# Fitting a nanobody to a cupin domain

Our starting design was a 126-residue nanobody, and it had no settled way of sitting on its target, a cupin type-2 domain-containing protein from a Gammaproteobacteria bacterium. Every structure and outcome here was computed, and none was measured.

The target: MMTTPESLGNFVAFMDSTDIGQLFVPSSKREMRQLVPDYSQDEDGVDRVKVLMATPNLIVFEAFRPSGETDRMHMHKDHHSVAYQKEGRVRMTIGSETFEVAPGDTYHHPMGVKHRHKSLEDSVRIEVKYYPEGNAIESWNRLAASSN

The starting nanobody: EVQLLESGGGLVQAGDSLRLSCAASGRTFFLNIMGWFRQAPGKEREFVAAINFSGRKTYYADSVKGRFTISRDNAKNTVYLQMNSLKPEDTAIYYCAAGTRSRYSKAPPLDFYKYWGQGTQVTVSS

Predicted complex (target, then binder):
Amino acid sequence: MMTTPESLGNFVAFMDSTDIGQLFVPSSKREMRQLVPDYSQDEDGVDRVKVLMATPNLIVFEAFRPSGETDRMHMHKDHHSVAYQKEGRVRMTIGSETFEVAPGDTYHHPMGVKHRHKSLEDSVRIEVKYYPEGNAIESWNRLAASSN
Amino acid sequence: EVQLLESGGGLVQAGDSLRLSCAASGRTFFLNIMGWFRQAPGKEREFVAAINFSGRKTYYADSVKGRFTISRDNAKNTVYLQMNSLKPEDTAIYYCAAGTRSRYSKAPPLDFYKYWGQGTQVTVSS
Repeated sequence: MMTTPESLGNFVAFMDSTDIGQLFVPSSKREMRQLVPDYSQDEDGVDRVKVLMATPNLIVFEAFRPSGETDRMHMHKDHHSVAYQKEGRVRMTIGSETFEVAPGDTYHHPMGVKHRHKSLEDSVRIEVKYYPEGNAIESWNRLAASSN
Repeated sequence: EVQLLESGGGLVQAGDSLRLSCAASGRTFFLNIMGWFRQAPGKEREFVAAINFSGRKTYYADSVKGRFTISRDNAKNTVYLQMNSLKPEDTAIYYCAAGTRSRYSKAPPLDFYKYWGQGTQVTVSS
């Protein structure tokens, strides 16, 4: 990775055919990646992620968001997501409702519904993205490509 | 829960090069900014260089611009400082530092760094 002084290269996790359709993924095979949303003017995103499982319709990941970090209000046109809060507290807005989410809570980001959250503490969640059209890998990789 | 371990310090002659390494271990999941500070005897700790997680933003103190290069290898959770054209005034203990904040418009101030290494001595003789 020691290539040039100005860059570490592409750190966003692209998925390929070897990442999809697996029946079992041991924890030793997971790699931490920075997810860099294209809405950020900084080159780093707010989340680090480990992809836990991927199929054409589902991406399951563990996400790490440091205390104080927040995303912007946004929505997704191509998937729903459900999340389990594993560690830390976050302030969550979904549509017009605002909640404080604590470890053990679950929440749902319906497709087309605006949402955002701010970590009040170092936070960890497990999130499942469901893609009704079966385009999970393409959608994920489009995000990764646009972040560079 | 995060440990930073510096290596690569030593005694060199003016004009020589030296490469420092800093390996992060433990709960590194939240680390974003990493950097180097230094402290000469009787002086305050001063900023040397910093690098964001992607490596696309780098920051340097004016005194080291053009001579020092910061880089990182995220697969190894390691940051490097390549020090060229060393001068006696570069003599100091060099400290690795890391923080969790991902957004900043200028070189992150001292209070952005939550974790610090024990330091490695660099001595540059005439």

Numbering runs sequentially along each chain, without an antibody scheme. A script chose the mutations, always applying them to the running best.

## 1. F29→E

With F29→E, in the binder's CDR1, predicted binding strength was far higher than for the starting design. The nanobody now took up a defined position, with E29 lying against the target's M32 and F64.

Why would an acid suit hydrophobic neighbours? Perhaps its short carbon stretch could touch them while the charged tip stayed in water. With no earlier pose to compare, that was only an inference. This candidate became the running best.

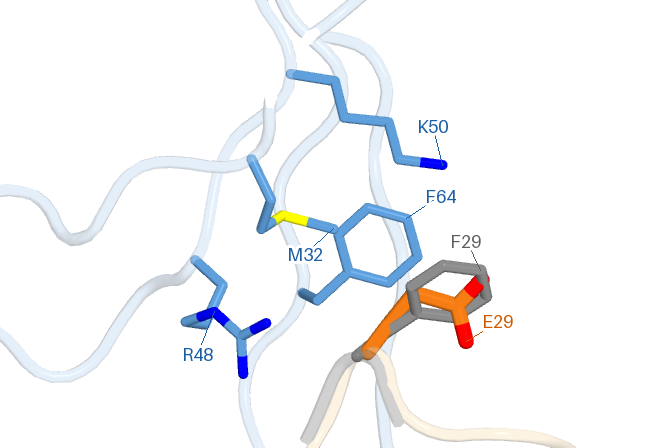
Binder mutation F29→E near target M32, R48, K50 and F64, with the old side chain gray, the new one orange and the target's residues blue. Here and below, any dashes link polar atoms that lie close in one sampled model; the text follows the consensus of the predictions, so the two can differ.

## 2. T28→Y/F30→E/R101→Y/R103→T

T28→Y/F30→E/R101→Y/R103→T gave what was likely a far poorer binder than the running best, and it could no longer be placed reliably.

Look at what was replaced. In CDR1, F30 had nestled against the target's F64, R65, P66, D122, S123 and V124. In CDR3, R103 had leaned on target V46 and hydrogen-bonded to the T70 backbone. Binder T28 and R101 had only grazed target R48 and E69, respectively. Putting a charge in place of that ring was a natural suspect, but no single mutation could be blamed. We kept none.

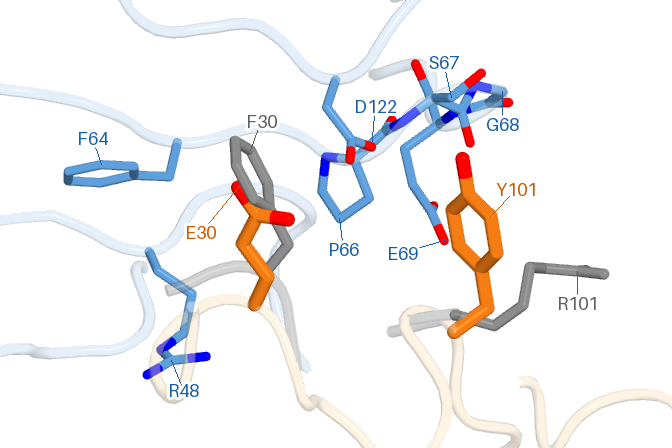
Binder mutations F30→E and R101→Y, laid onto the earlier design's pose, near target R48, F64, P66, E69 and D122.

## 3. F30→L

Predicted binding deteriorated sharply with F30→L, and again no dependable pose emerged. Leucine is hydrophobic too, but it is smaller and branched. The patch around target F64, P66 and V124 apparently needed more than greasiness, probably the broad, flat face of a ring. F30 stayed.

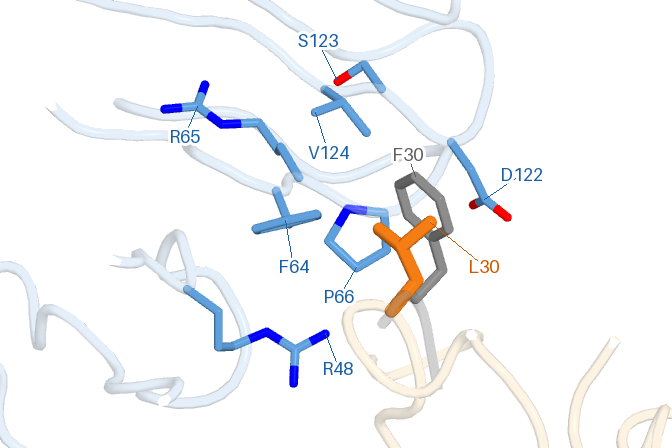
Binder mutation F30→L beside target F64, R65, P66, D122, S123 and V124.

## 4. T28→W/E29→Y/F30→Y/N32→D

Our model suggested that T28→W/E29→Y/F30→Y/N32→D severely hindered recognition of the target. The nanobody's position became uncertain.

These CDR1 mutations disturbed both E29 and F30, the residues lying on target F64. They also changed binder T28, which had brushed target R48, and binder N32, which had rested against it. The added aromatic bulk may have crowded the loop, though we could not separate the effects. The candidate was dropped.

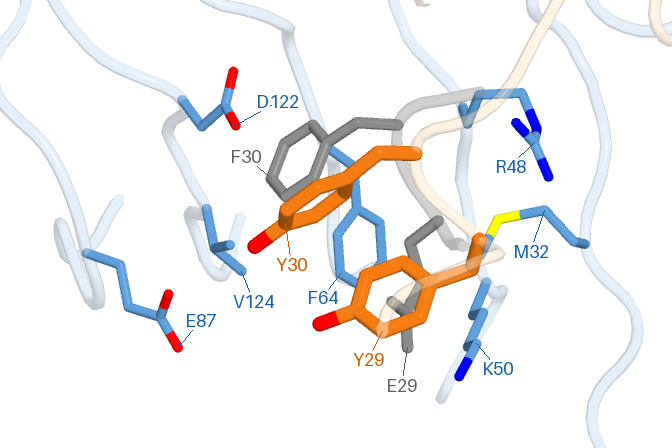
Binder mutations F30→Y and E29→Y, laid onto the earlier design's pose, near target M32, R48, F64, E87 and D122.

## 5. R27→M

Binding strength for the R27→M variant was predicted to be far lower than for the running best. R27, in CDR1, had formed a salt bridge with E87 on a target strand. Methionine keeps much of the length but none of the charge, and with it the model found no convincing placement. That charge pair probably helped anchor the loop, and R27 remained.

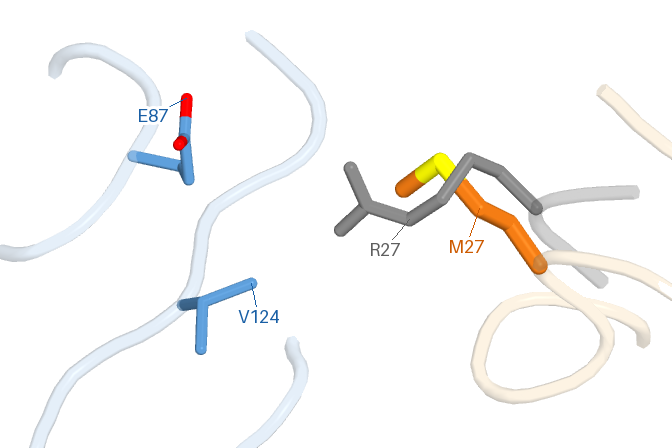
Binder mutation R27→M near target E87 and V124.

## 6. E29→S/F53→W/R103→K/L110→P

E29→S/F53→W/R103→K/L110→P likely made a poorer binder than the running best, although it kept a defined pose.

Binder S29 still touched target F64 and made a backbone hydrogen bond to R48, but it no longer reached M32. In CDR2, W53 covered the same target residues as F53 had: M32, R33, Q34 and R48. Binder K103 traded the arginine's contacts with target V46 and T70 for a salt bridge to E69, while position 110 stayed clear of the target. Binder R56 also met target F11. New contacts, then, did not guarantee a better prediction, and the cause of the decline was unresolved. We carried none of these forward.

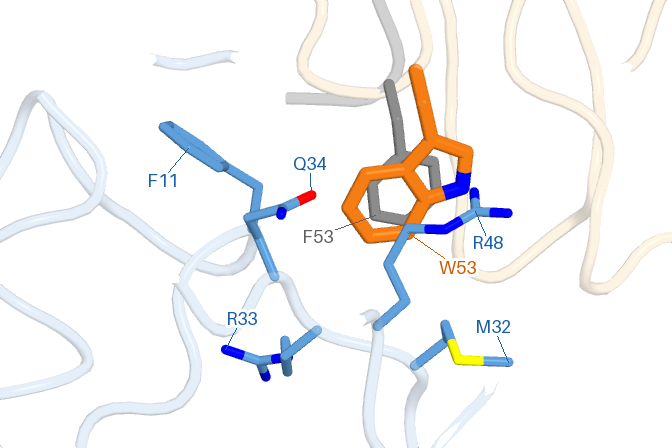
Binder mutation F53→W near target F11, M32, R33, Q34 and R48.

## 7. E29→V/F30→W/N52→T/S54→T

Modelled binding fell steeply with E29→V/F30→W/N52→T/S54→T, leaving no trustworthy pose. Both CDR1 contacts with target F64 had been altered. So had CDR2, where N52 had hydrogen-bonded to target D44 and S54 had lightly touched it. Tryptophan may have been too large for the site F30 filled, but any of the others could have contributed. The running best stood.

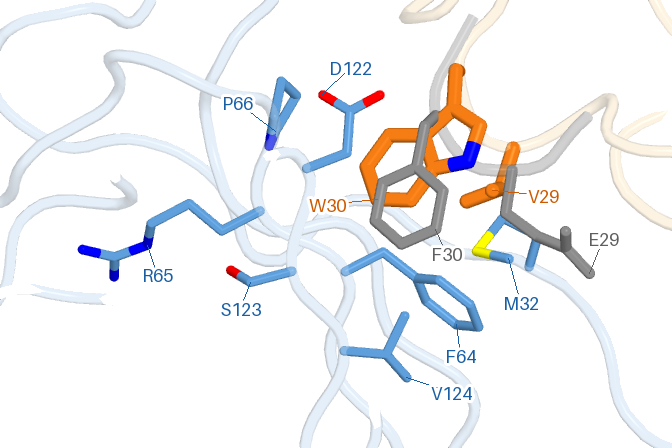
Binder mutations F30→W and E29→V near target M32, F64, P66, D122 and V124.

## 8. F53→Y

Our model suggested that F53→Y enhanced recognition of the target. The CDR2 ring still rested on target Q34 and R48, gave up M32 and R33, and gained a hydrogen bond to D44.

Notice that this bond came from the binder's backbone, so we could not credit it directly to the new hydroxyl. Tyrosine may have settled differently among these polar neighbours, bringing CDR2 closer to the target's acidic loop. This became the running best.

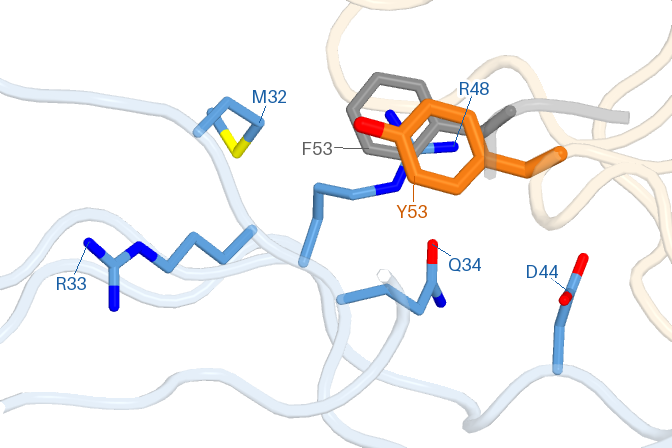
Binder mutation F53→Y near target M32, R33, Q34, D44 and R48.

## 9. L31→V

Predicted binding strength for the L31→V variant was about level with the running best. This CDR1 position hydrogen-bonded to target R48 through its backbone, which valine did just as leucine had. Binder S102 and R103 picked up hydrogen bonds to the target backbone at G45 and T70, respectively, with no clear benefit. We stayed with leucine.

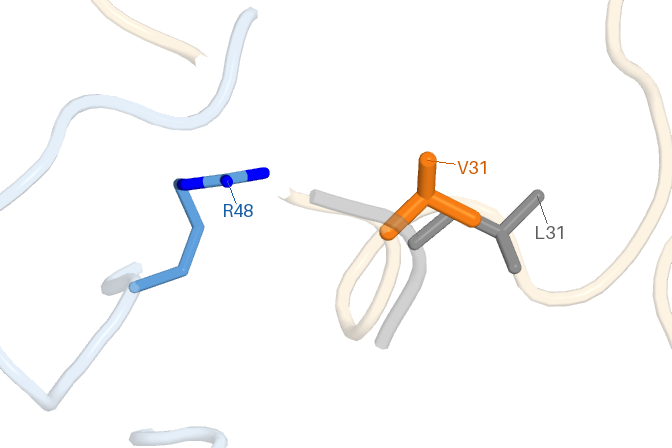
Binder mutation L31→V beside target R48.

## 10. L31→S

L31→S likely gave a poorer binder than the running best. The backbone bond to target R48 survived again, so it could not explain the difference. Over in CDR3, S102 lost its hydrogen bonds to target E69, while R103 gained a salt bridge there.

Since valine had been tolerated and serine was not, a hydrophobic side chain at 31 may have helped support the binder's loops. Serine was set aside.

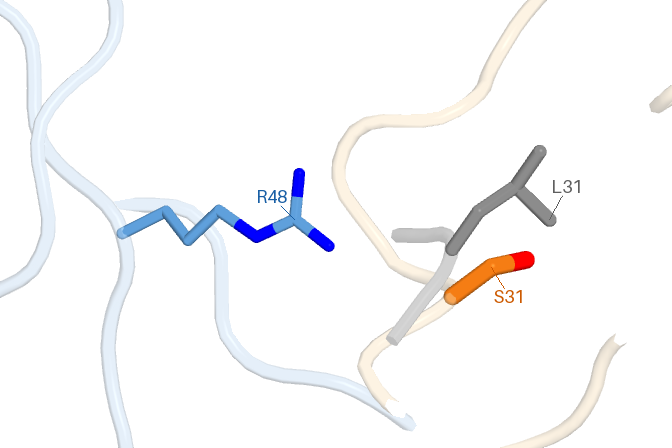
Binder mutation L31→S beside target R48.

## 11. L31→V/T100→S/R101→K/Y104→S

Predicted binding improved over the running best with L31→V/T100→S/R101→K/Y104→S. Binder S100 exchanged the threonine's contact with target P66 for a hydrogen bond to D122. Binder K101 skimmed target S67 instead of E69, and S104 just reached E43, where the tyrosine had made no lasting contact. V31 no longer held target R48.

The neighbours shifted too. Binder S102 left target E69 to hydrogen-bond with D44, while R103 and N52 bonded to the target backbone at D44 and D42, respectively. Smaller side chains may have let CDR3 engage this acidic loop. L31→V alone had been neutral, which pointed toward the CDR3 mutations without singling one out. All four entered the new running best.

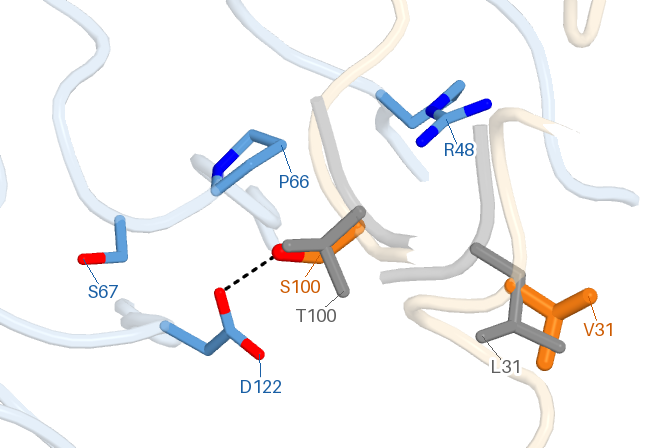
Binder mutations T100→S and L31→V near target R48, P66, S67 and D122.

## 12. N52→K

Our model suggested that N52→K hindered recognition of the target. You might expect lysine to suit an acidic loop. But N52 had fitted against target D44, hydrogen-bonding to it and to the D42 backbone, whereas K52 only grazed E43 and D44.

The binder also lost the salt bridge from K57 to target E43 and the bonds from S100 to D122 and S102 to D44, although V31 regained its bond to R48. A compact amide's geometry apparently mattered more here than charge. We kept N52.

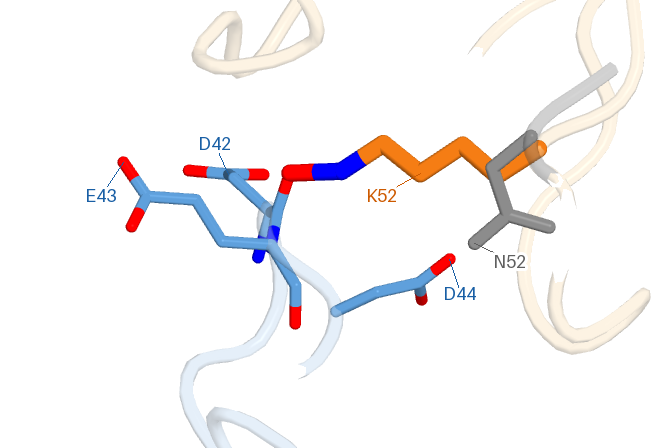
Binder mutation N52→K near target D42, E43 and D44.

## 13. F30→Y

The F30→Y variant's predicted binding strength was lower than the running best's. Tyrosine stayed against target F64 and D122 and added a hydrogen bond to E87, but it lost R65, P66, S123 and V124. Binder E29 also let go of target M32, while R103 gained contact with D44.

Satisfying the hydroxyl may have pulled the ring out of its snug position, a poor exchange for the new bond. Phenylalanine stayed.

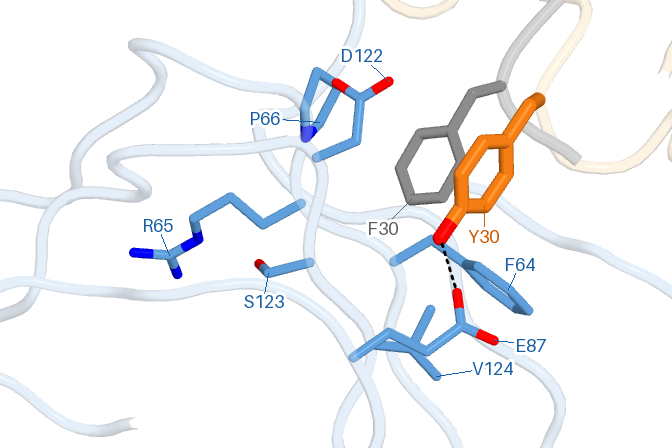
Binder mutation F30→Y near target F64, R65, P66, E87, D122, S123 and V124.

## 14. S105→R

S105→R, in CDR3, was likely on par with the running best. Serine had only brushed target E43, and arginine reached out to hydrogen-bond with Q41. Binder R56 gained a salt bridge to target D44, but S102 and R103 lost their bonds to that residue, turning to E69 and E43, respectively. These gains and losses seemed to cancel, and we did not adopt the mutation.

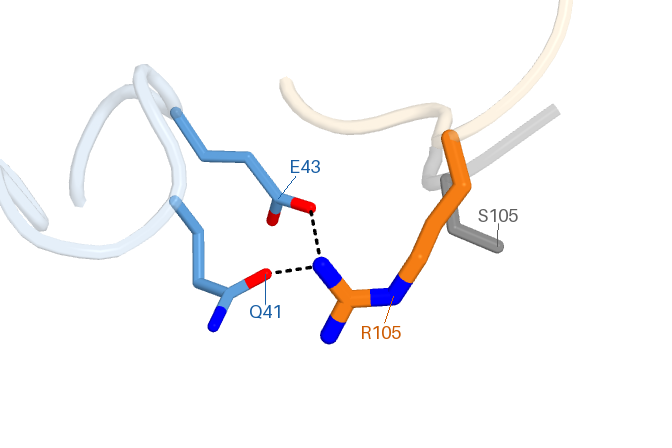
Binder mutation S105→R near target Q41 and E43.

## 15. R27→D

Computed binding deteriorated greatly with R27→D, and the nanobody lost its defined position. Aspartate removed the salt bridge to target E87 and presumably put like charges near each other. Together with the methionine result, this argued that position 27 needed its positive charge. We kept the arginine.

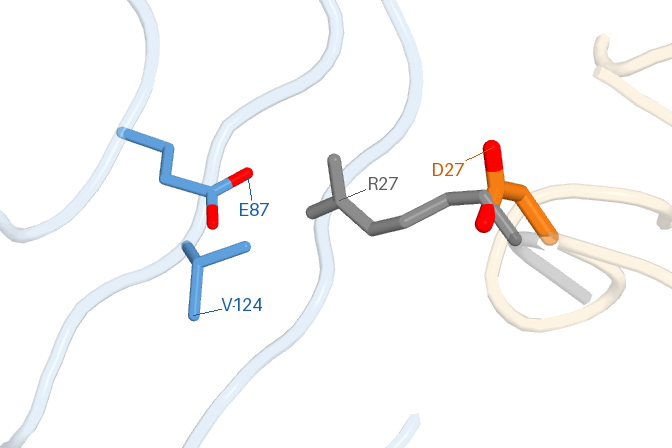
Binder mutation R27→D near target E87 and V124.

## What this target wants

The best design overall was candidate 11, carrying F29→E/L31→V/F53→Y/T100→S/R101→K/Y104→S. It was predicted to bind far better than the start, though its modelled interface was only moderately certain.

The final nanobody: EVQLLESGGGLVQAGDSLRLSCAASGRTEFVNIMGWFRQAPGKEREFVAAINYSGRKTYYADSVKGRFTISRDNAKNTVYLQMNSLKPEDTAIYYCAAGSKSRSSKAPPLDFYKYWGQGTQVTVSS

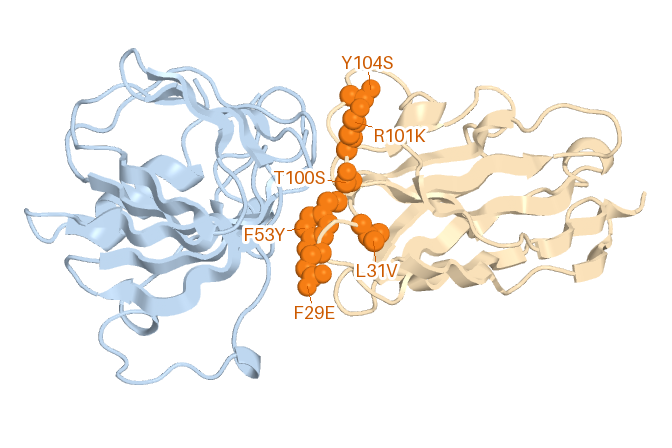
The whole final complex, with the target pale blue, the binder pale orange and the side chains that differ from the start as orange spheres.

In CDR1, the predictions favored arginine at 27 to pair with target E87, glutamate at 29 beside target M32 and F64, and phenylalanine at 30 on the patch around target F64, P66 and V124. Position 31 did best with a hydrophobic side chain, and binder N32 hydrogen-bonded to target R48.

In CDR2, they favored tyrosine at 53 against target Q34 and R48, and a compact amide at 52 for the acidic loop from D42 to D44. Binder S54 also hydrogen-bonded to D44, while R56 and K57 formed salt bridges with D42 and E43, although none of these was tested alone.

In CDR3, the favored combination had small polar residues, with S100 bonding to target D122 and S102 to D44, alongside R103 pairing with E69.

The predictions argued against removing the positive charge at 27, replacing the phenylalanine at 30 even with a close relative, putting serine at 31, or forcing a lysine into 52 simply because the target nearby was acidic.